Nanobody design against a bacterial polymerase beta nucleotidyltransferase domain-containing protein

Target sequence: MVAQEIRDIVSRFVEVVASRGIHIDKTMLYGSFATGTQTPDSDLDIAVISCDFGRDRYTEGKMLMQIAWRIDSRLHPVPVSIDSYMNDTWIPLIYEIREHGVEVS

Starting nanobody, numbered sequentially along the chain: QVQLQESGGGLVQAGGSLRLSCVASGRNLSNDKSVWFRQAPGKERKFVAAIMLDISADAESVKGRFTISRDNAKNTVHLQMNSLKPEDTAVYYCHSGLHRDRPRYWGKGTQVTVSS

A model of the two together, with the target as the first chain:
């Protein structure tokens, strides 16, 4: 079970991303917070799955990071296209998100 | 042994400028997420600015006034603070490390005092 504090942080982040005109299809918490193995030094690893991502991953990622750090400096978001999330299951990051991630908004 | 050392704080009049430095020993900062936090007496520590690779962001309260940067050759992260206000008065802390469950390190802090 993901703590309510973490869900609130992600919810605030998602609201800001959406306010930029980005359609968010799914938000997945992964990494140590999803498996309950987090330490005080752990980042909040968030995959933002969107039909609006996939054209310029560097620019998309930079924008997400800049939004995230103003909300909680532990946030570490990555942009994932809906196509990649559905089809690129051979990629280790996508596999981890799908197999061990927890949907949080 | 990893150590972060802040410097550059001091007393300055409102409207003035200061440049803070955080020098690392025992690790290379080039791939770290480096963050400046500040803490005023009796208040919670607050985010000021962060840099990771070529990505940087700052808190809304300091936007347009503070700039974070990194000098890889000197293994140093800087915070350029312009147009300082009394509410910027705080101890400024450097915090740095890699992401994904890697250790992170704190400096001891440097005092910034802005007089009206």
């Amino acid at each position: 079970m993901v703590a309510q504090e973490i869900r609130d942080i992600v919810s605030r982040f998602v609201e800001v991303v959406a306010s930029r005109g980005i359609h968010i299809d799914k938000t997945m918490l992964y990494g140590s917070f999803a498996t309950g193995t987090q330490t005080p030094d752990s980042d909040l690893d968030i995959a933002v799955i969107s039909c609006d991502f996939g054209r310029d991953r560097y620019t998309e990622g930079k924008m997400l990071m800049q939004i995230a750090w103003r909300i909680d400096s532990r946030l570490h978001p990555v942009p994932v296209s809906i196509d990649s999330y559905m089809n690129d299951t051979w990629i280790p990051l996508i596999y981890e998100i799908r197999e061990h991630g927890v949907e949080v908004s | 042994q990893v150590q972060l050392q802040e410097s550059g704080g001091g007393l300055v009049q409102a409207g003035g400028s200061l440049r803070l430095s955080c020098v690392a020993s025992g690790r290379n900062l080039s791939n770290d997420k480096s963050v400046w936090f500040r803490q005023a007496p009796g208040k919670e520590r607050k985010f000021v600015a962060a840099i990771m690779l070529d990505i940087s962001a700052d808190a809304e309260s300091v936007k347009g006034r503070f700039t974070i940067s990194r000098d890889n050759a000197k293994n140093t992260v800087h915070l350029q603070m312009n147009s300082l206000k009394p509410e910027d008065t705080a101890v400024y802390y450097c915090h740095s490390g890699l992401h994904r469950d890697r250790p992170r390190y704190w400096g001891k802090g440097t005092q910034v005092t802005v007089s009206s």

All structures and binding effects here are computed predictions, and none has been measured.

Trial 1 makes A57->P + P103->L in the starting design, for a large predicted loss. In the parent, A57 in CDR2 rests against Q66 and W69 on a target helix, while P103 in CDR3 grazes target D41. The mutant has no reliably modelled pose. Both mutations change where proline constrains the backbone, and this trial cannot separate their effects.

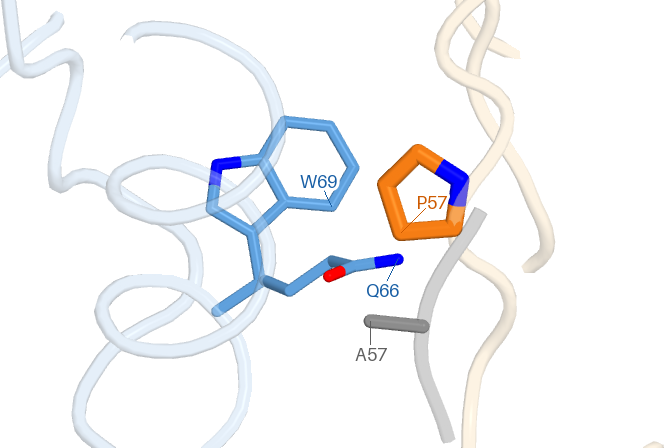
A57->P near target Q66 and W69, with the old side chain in gray, the new one in orange and target residues in blue. Each close-up shows one of several predicted models, with close polar atoms joined by dashes; the discussion ignores those that don't recur across predictions.

Trial 2, S56->T + R104->S, is less likely to bind, by the model. Position 56 in CDR2 keeps its backbone hydrogen bond to target Q66. In CDR3, serine still hydrogen bonds to target D41 but gives up the arginine's packing there and its salt bridge to target D43. Removing a positive charge beside this acidic loop is a plausible cause, though the threonine may contribute.

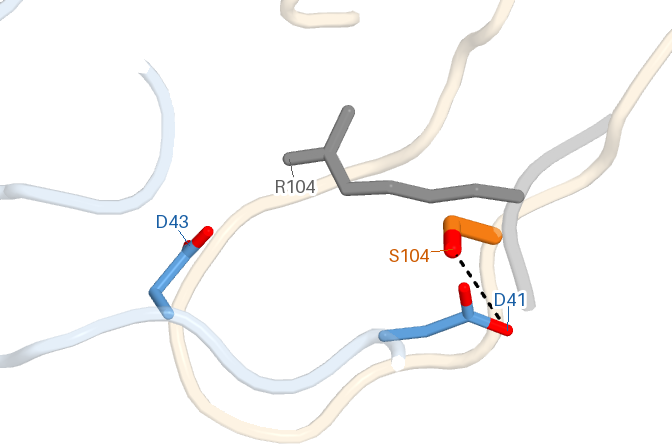
R104->S with target D41 and D43.

Trial 3 tries P103->D, and the predicted effect is positive. The proline only brushes target D41, and the aspartate has no stable target contact. Nearby, binder R100 loses its backbone hydrogen bond to target D43, and binder D101 loses hydrogen bonds to target S32 and S42. These changes do not explain the gain, although releasing the proline may let CDR3 settle differently. D103 is carried forward.

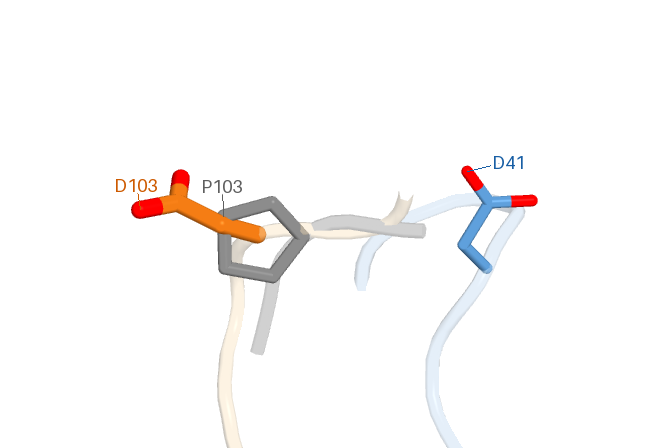
P103->D with target D41.

In trial 4, I55->Q gives a large predicted loss. This CDR2 isoleucine lies against target M65, W69 and K62, a helical surface that offers mostly hydrocarbon. With glutamine, the model finds no convincing arrangement of the complex. A polar amide is probably a poor substitute for a branched hydrophobic group on this patch.

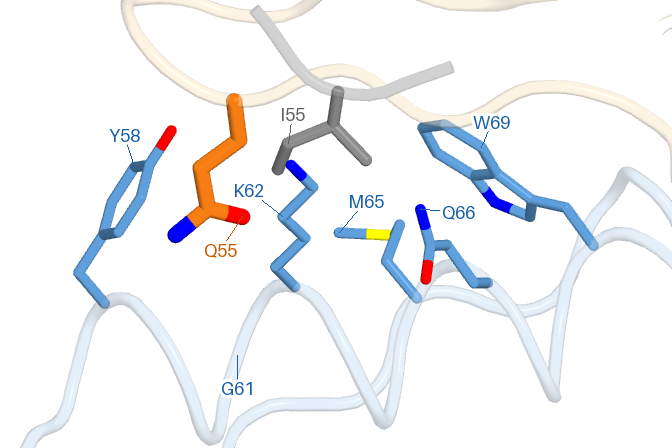
I55->Q among target Y58, K62, M65, Q66 and W69.

Trial 5, L53->G, brings a predicted gain. Neither residue at this CDR2 position keeps contact with the target, and the one contact change is that binder R100 regains its backbone hydrogen bond to target D43. Glycine may ease the loop's shape between the contacting binder residues M52 and D54, but the contacts do not establish this. G53 joins the parent.

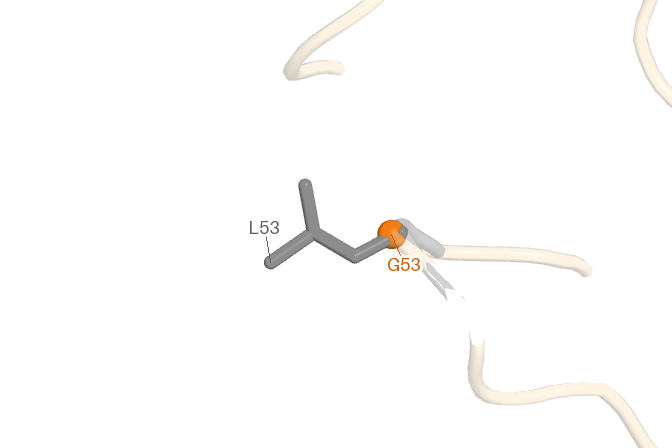
L53->G, with no target residue close enough to be drawn.

With S56->L in trial 6, the design is less likely to bind, by the model. The hydrogen bond to target Q66 survives, since it comes from the backbone, and binder A57 now touches target W69. The leucine makes no new contact of its own, so it may simply add exposed hydrophobic bulk.

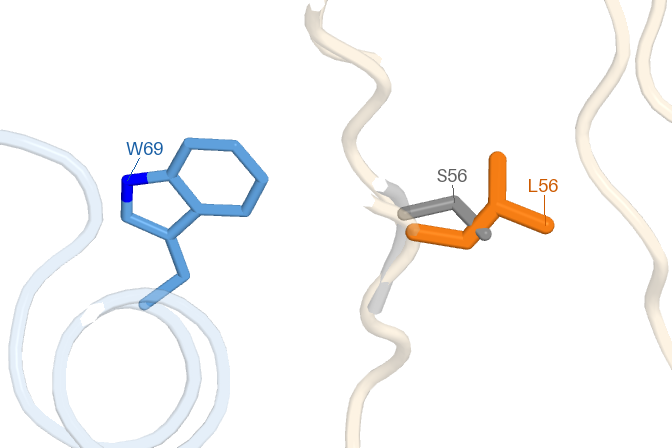
S56->L near target W69.

Trial 7 combines L29->I + S34->T in CDR1, and the predicted effect is positive. Neither position holds a target contact before or after, and the backbone hydrogen bond from binder R100 to target D43 disappears again. Both new residues are beta-branched and could steady the nanobody's own structure, but neither can be credited alone. Both are carried forward.

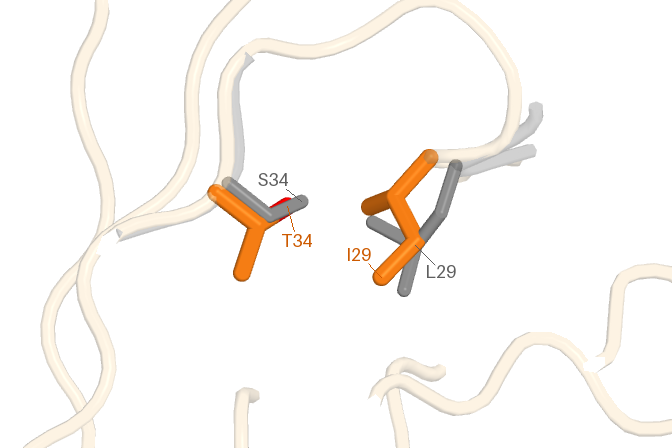
L29->I + S34->T, with no target residue near enough to show.

Trial 8, H99->Q, produces a large predicted loss. The CDR3 histidine sits against target D43 and H76 and hydrogen bonds to D45 on a target strand. Glutamine keeps only the H76 contact, and the contacts recovered by binder A57 and R100 do not compensate. The flat imidazole ring seems to combine packing and hydrogen bonding in a way the flexible amide cannot.

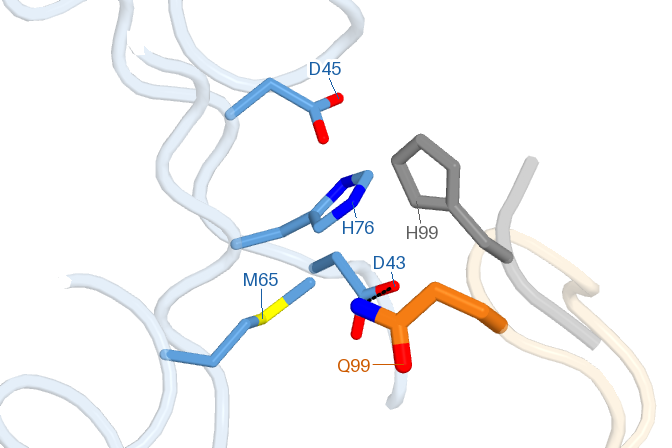
H99->Q with target D43, D45, M65 and H76.

For R104->Y in trial 9, the predicted effect is strongly negative. Arginine lies along target D41, hydrogen bonds to its backbone and forms a salt bridge with target D43. Tyrosine touches both aspartates and hydrogen bonds to D43, but carries no charge. Elsewhere, binder I55 gains contact with target Q66, and binder M52 loses target H76. As trial 2 suggested, this acidic loop appears to need a positive partner.

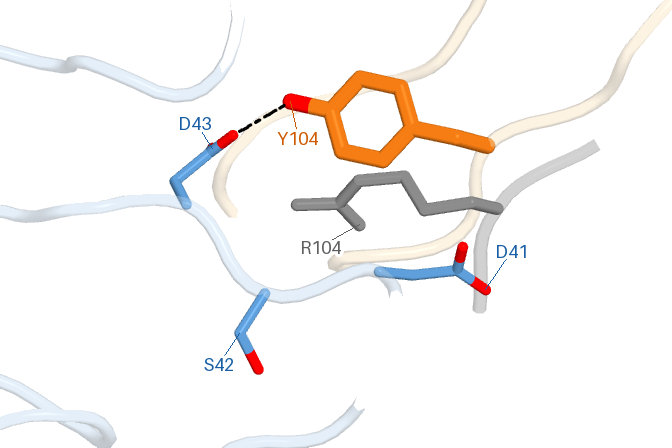
R104->Y with target D41, S42 and D43.

Trial 10 pairs A57->V + D103->L and gives a predicted loss. Alanine touches only target Q66 in this parent, whereas valine also reaches target W69 and R70. L103 just grazes target D41, and binder R104 gains a backbone hydrogen bond to that residue. However, binder S56 loses its hydrogen bond to target Q66, and framework F37 leaves target S73. Valine may push CDR2 out of place, or removing the helpful D103 may be the cost.

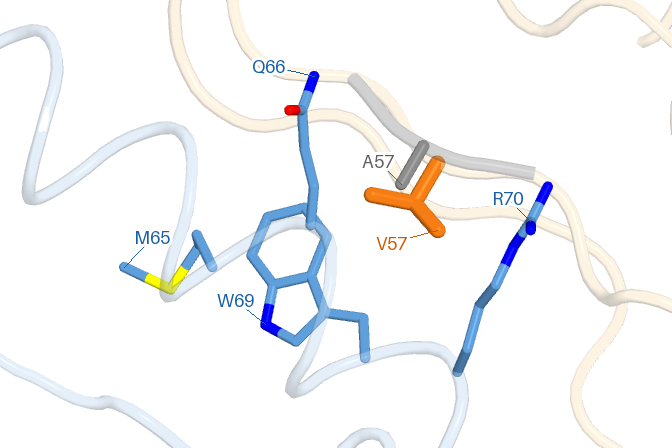
A57->V with target M65, Q66, W69 and R70.

Trial 11, H95->R, is much less likely to bind, by the model. Both side chains at the base of CDR3 make only marginal contact with target D41, so the added charge finds no salt bridge. Binder A57 gains contact with target W69, and binder H99 gains a hydrogen bond to target D43. The contacts leave the loss unexplained.

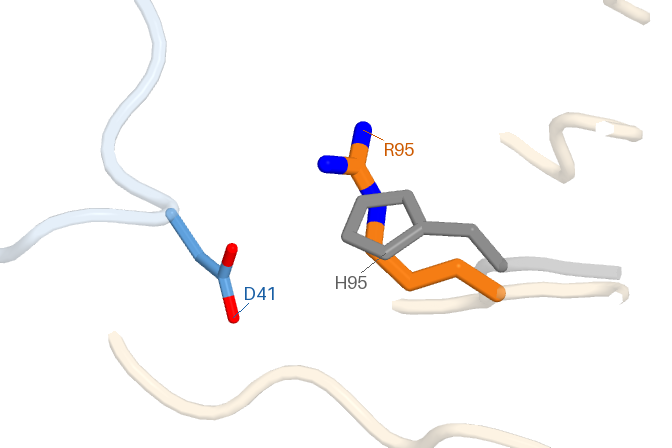
H95->R with target D41.

In trial 12, A50->L leads to a large predicted loss. The CDR2 alanine sits against target W69. Leucine does too, but K33 in the binder's CDR1 loses its own contact with that ring, while binder A57 and R100 pick up target W69 and D45, respectively. The larger side chain probably crowds the space the tryptophan occupies.

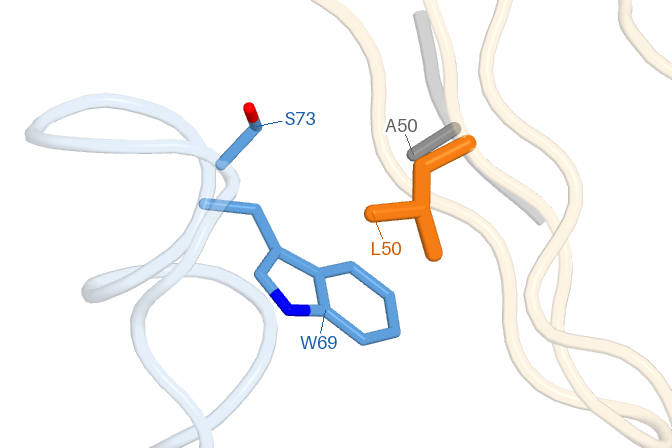
A50->L with target W69 and S73.

Trial 13 tests A50->S, and the predicted effect is strongly negative. Serine preserves the contact with target W69, which binder A57 now also touches. Since the size changes little, the likely cost is a hydroxyl buried against the aromatic ring with no hydrogen bond to the target.

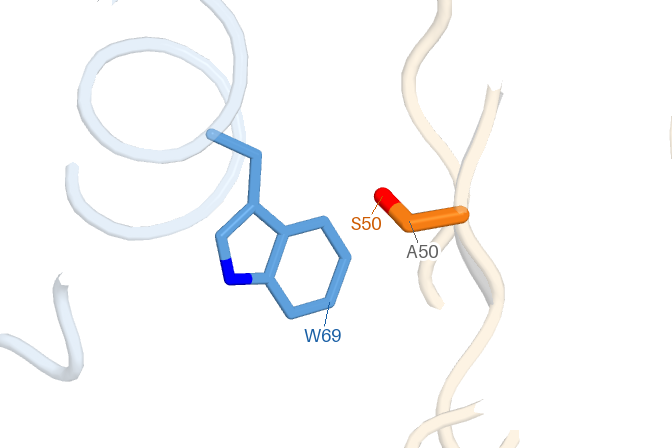
A50->S against target W69.

Trial 14 makes A57->P alone, with a large predicted loss. Alanine rests on target Q66, whereas the proline variant cannot be placed on the target with confidence. Proline may distort the backbone between binder S56 and D58, whose main chain hydrogen bonds to target Q66 and R70. This mutation could therefore have been enough to cause the loss in trial 1.

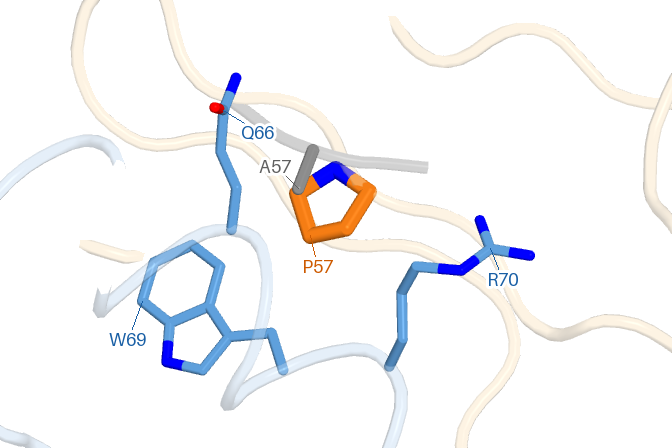
A57->P with target Q66, W69 and R70.

Trial 15, D54->N, leaves predicted binding essentially unchanged. The CDR2 aspartate touches and hydrogen bonds to target Y58, while asparagine only skims it. Neither the charge nor that bond appears to matter much. The parent keeps D54.

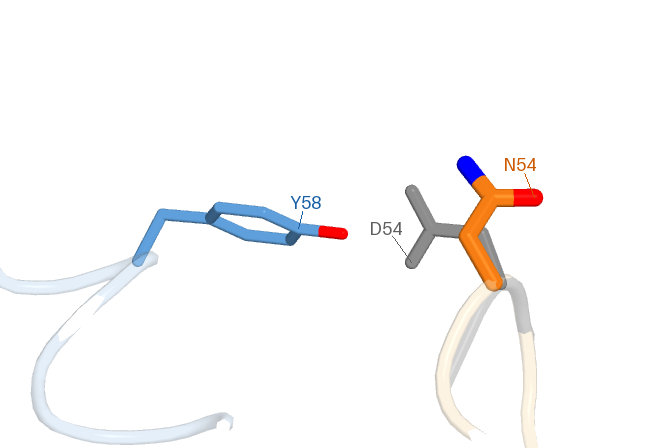
D54->N with target Y58.

With M52->W + R104->F, trial 16 is far less likely to bind, by the model. The CDR2 methionine fits among target M65, W69 and H76, and the arginine engages target D41 and D43. The double mutant yields no dependable pose. Tryptophan may be too bulky and rigid for its site, and phenylalanine cannot form a salt bridge, but their shares of the loss are unknown.

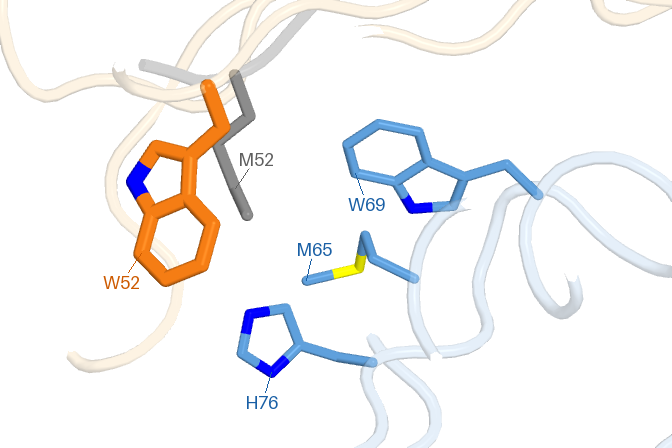
M52->W with target M65, W69 and H76.

Trial 17, V35->I + R104->E, gives a large predicted loss. Position 35 in CDR1 stays at the fringe of target S73, and binder A57 gains contact with target W69. Glutamate still touches target D41 but loses the hydrogen bond to its backbone and the salt bridge to target D43. Repulsion from the two aspartates is the likelier cause, consistent with the other changes at 104, though the isoleucine is not tested alone.

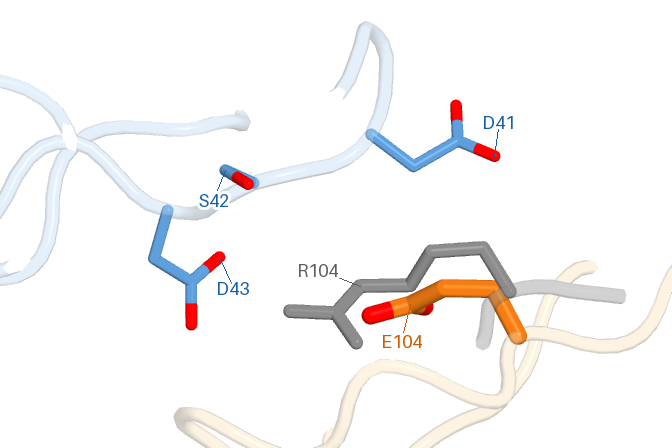
R104->E with target D41, S42 and D43.

In trial 18, the predicted effect of A50->G is strongly negative. Without the methyl group, position 50 hardly reaches target W69. Binder I55 also loses contact with the ring, although binder A57 gains it. Taken with leucine and serine, this suggests a snug nonpolar space that alanine just fills.

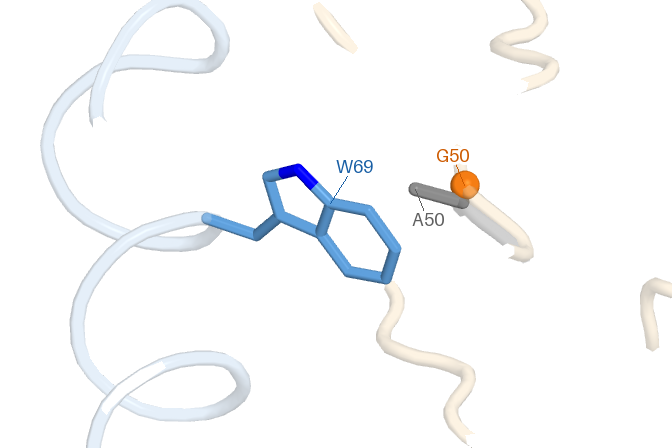
A50->G with target W69.

The best design is the parent established in trial 7, carrying L29->I + S34->T + L53->G + P103->D. It has a confidently modelled interface and a large predicted gain over the start.

Final sequence: QVQLQESGGGLVQAGGSLRLSCVASGRNISNDKTVWFRQAPGKERKFVAAIMGDISADAESVKGRFTISRDNAKNTVHLQMNSLKPEDTAVYYCHSGLHRDRDRYWGKGTQVTVSS

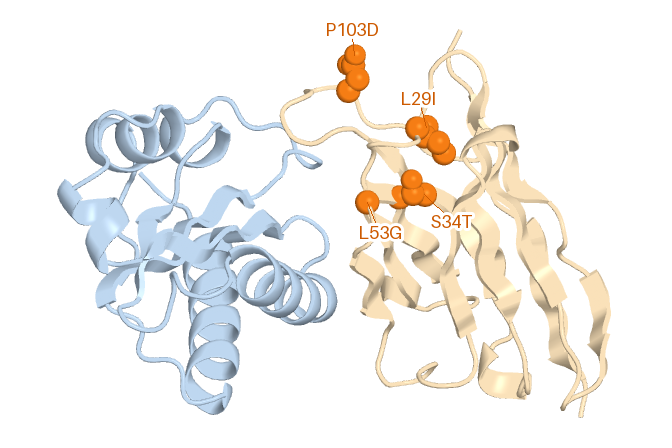
The final complex, with the target in pale blue, the binder in pale orange and side chains that differ from the start as orange spheres.

The predictions favor a close hydrophobic fit around target W69 and M65. On the binder, that means alanine at 50, where larger, smaller and polar residues all lose, and a hydrophobic residue such as isoleucine at 55. Binder K33, F47 and M52 complete this site, though none is varied alone. Along the same target helix, the model prefers serine at binder 56 and alanine at 57, with proline at 57 especially disfavored. Binder D58 and E60 form untested salt bridges with target R70, while binder 54 tolerates either aspartate or asparagine.

At the target's acidic D41, D43 and D45, the predictions favor arginine at binder 104 and histidine at 99, alongside the salt bridge from binder K33. Neutral or acidic replacements at 104 are best avoided, as is arginine at 95, so positive charge seems useful only where it is well placed. All the predicted gains come from positions with little or no target contact, which suggests preserving the contacting side chains and adjusting the loops that support them.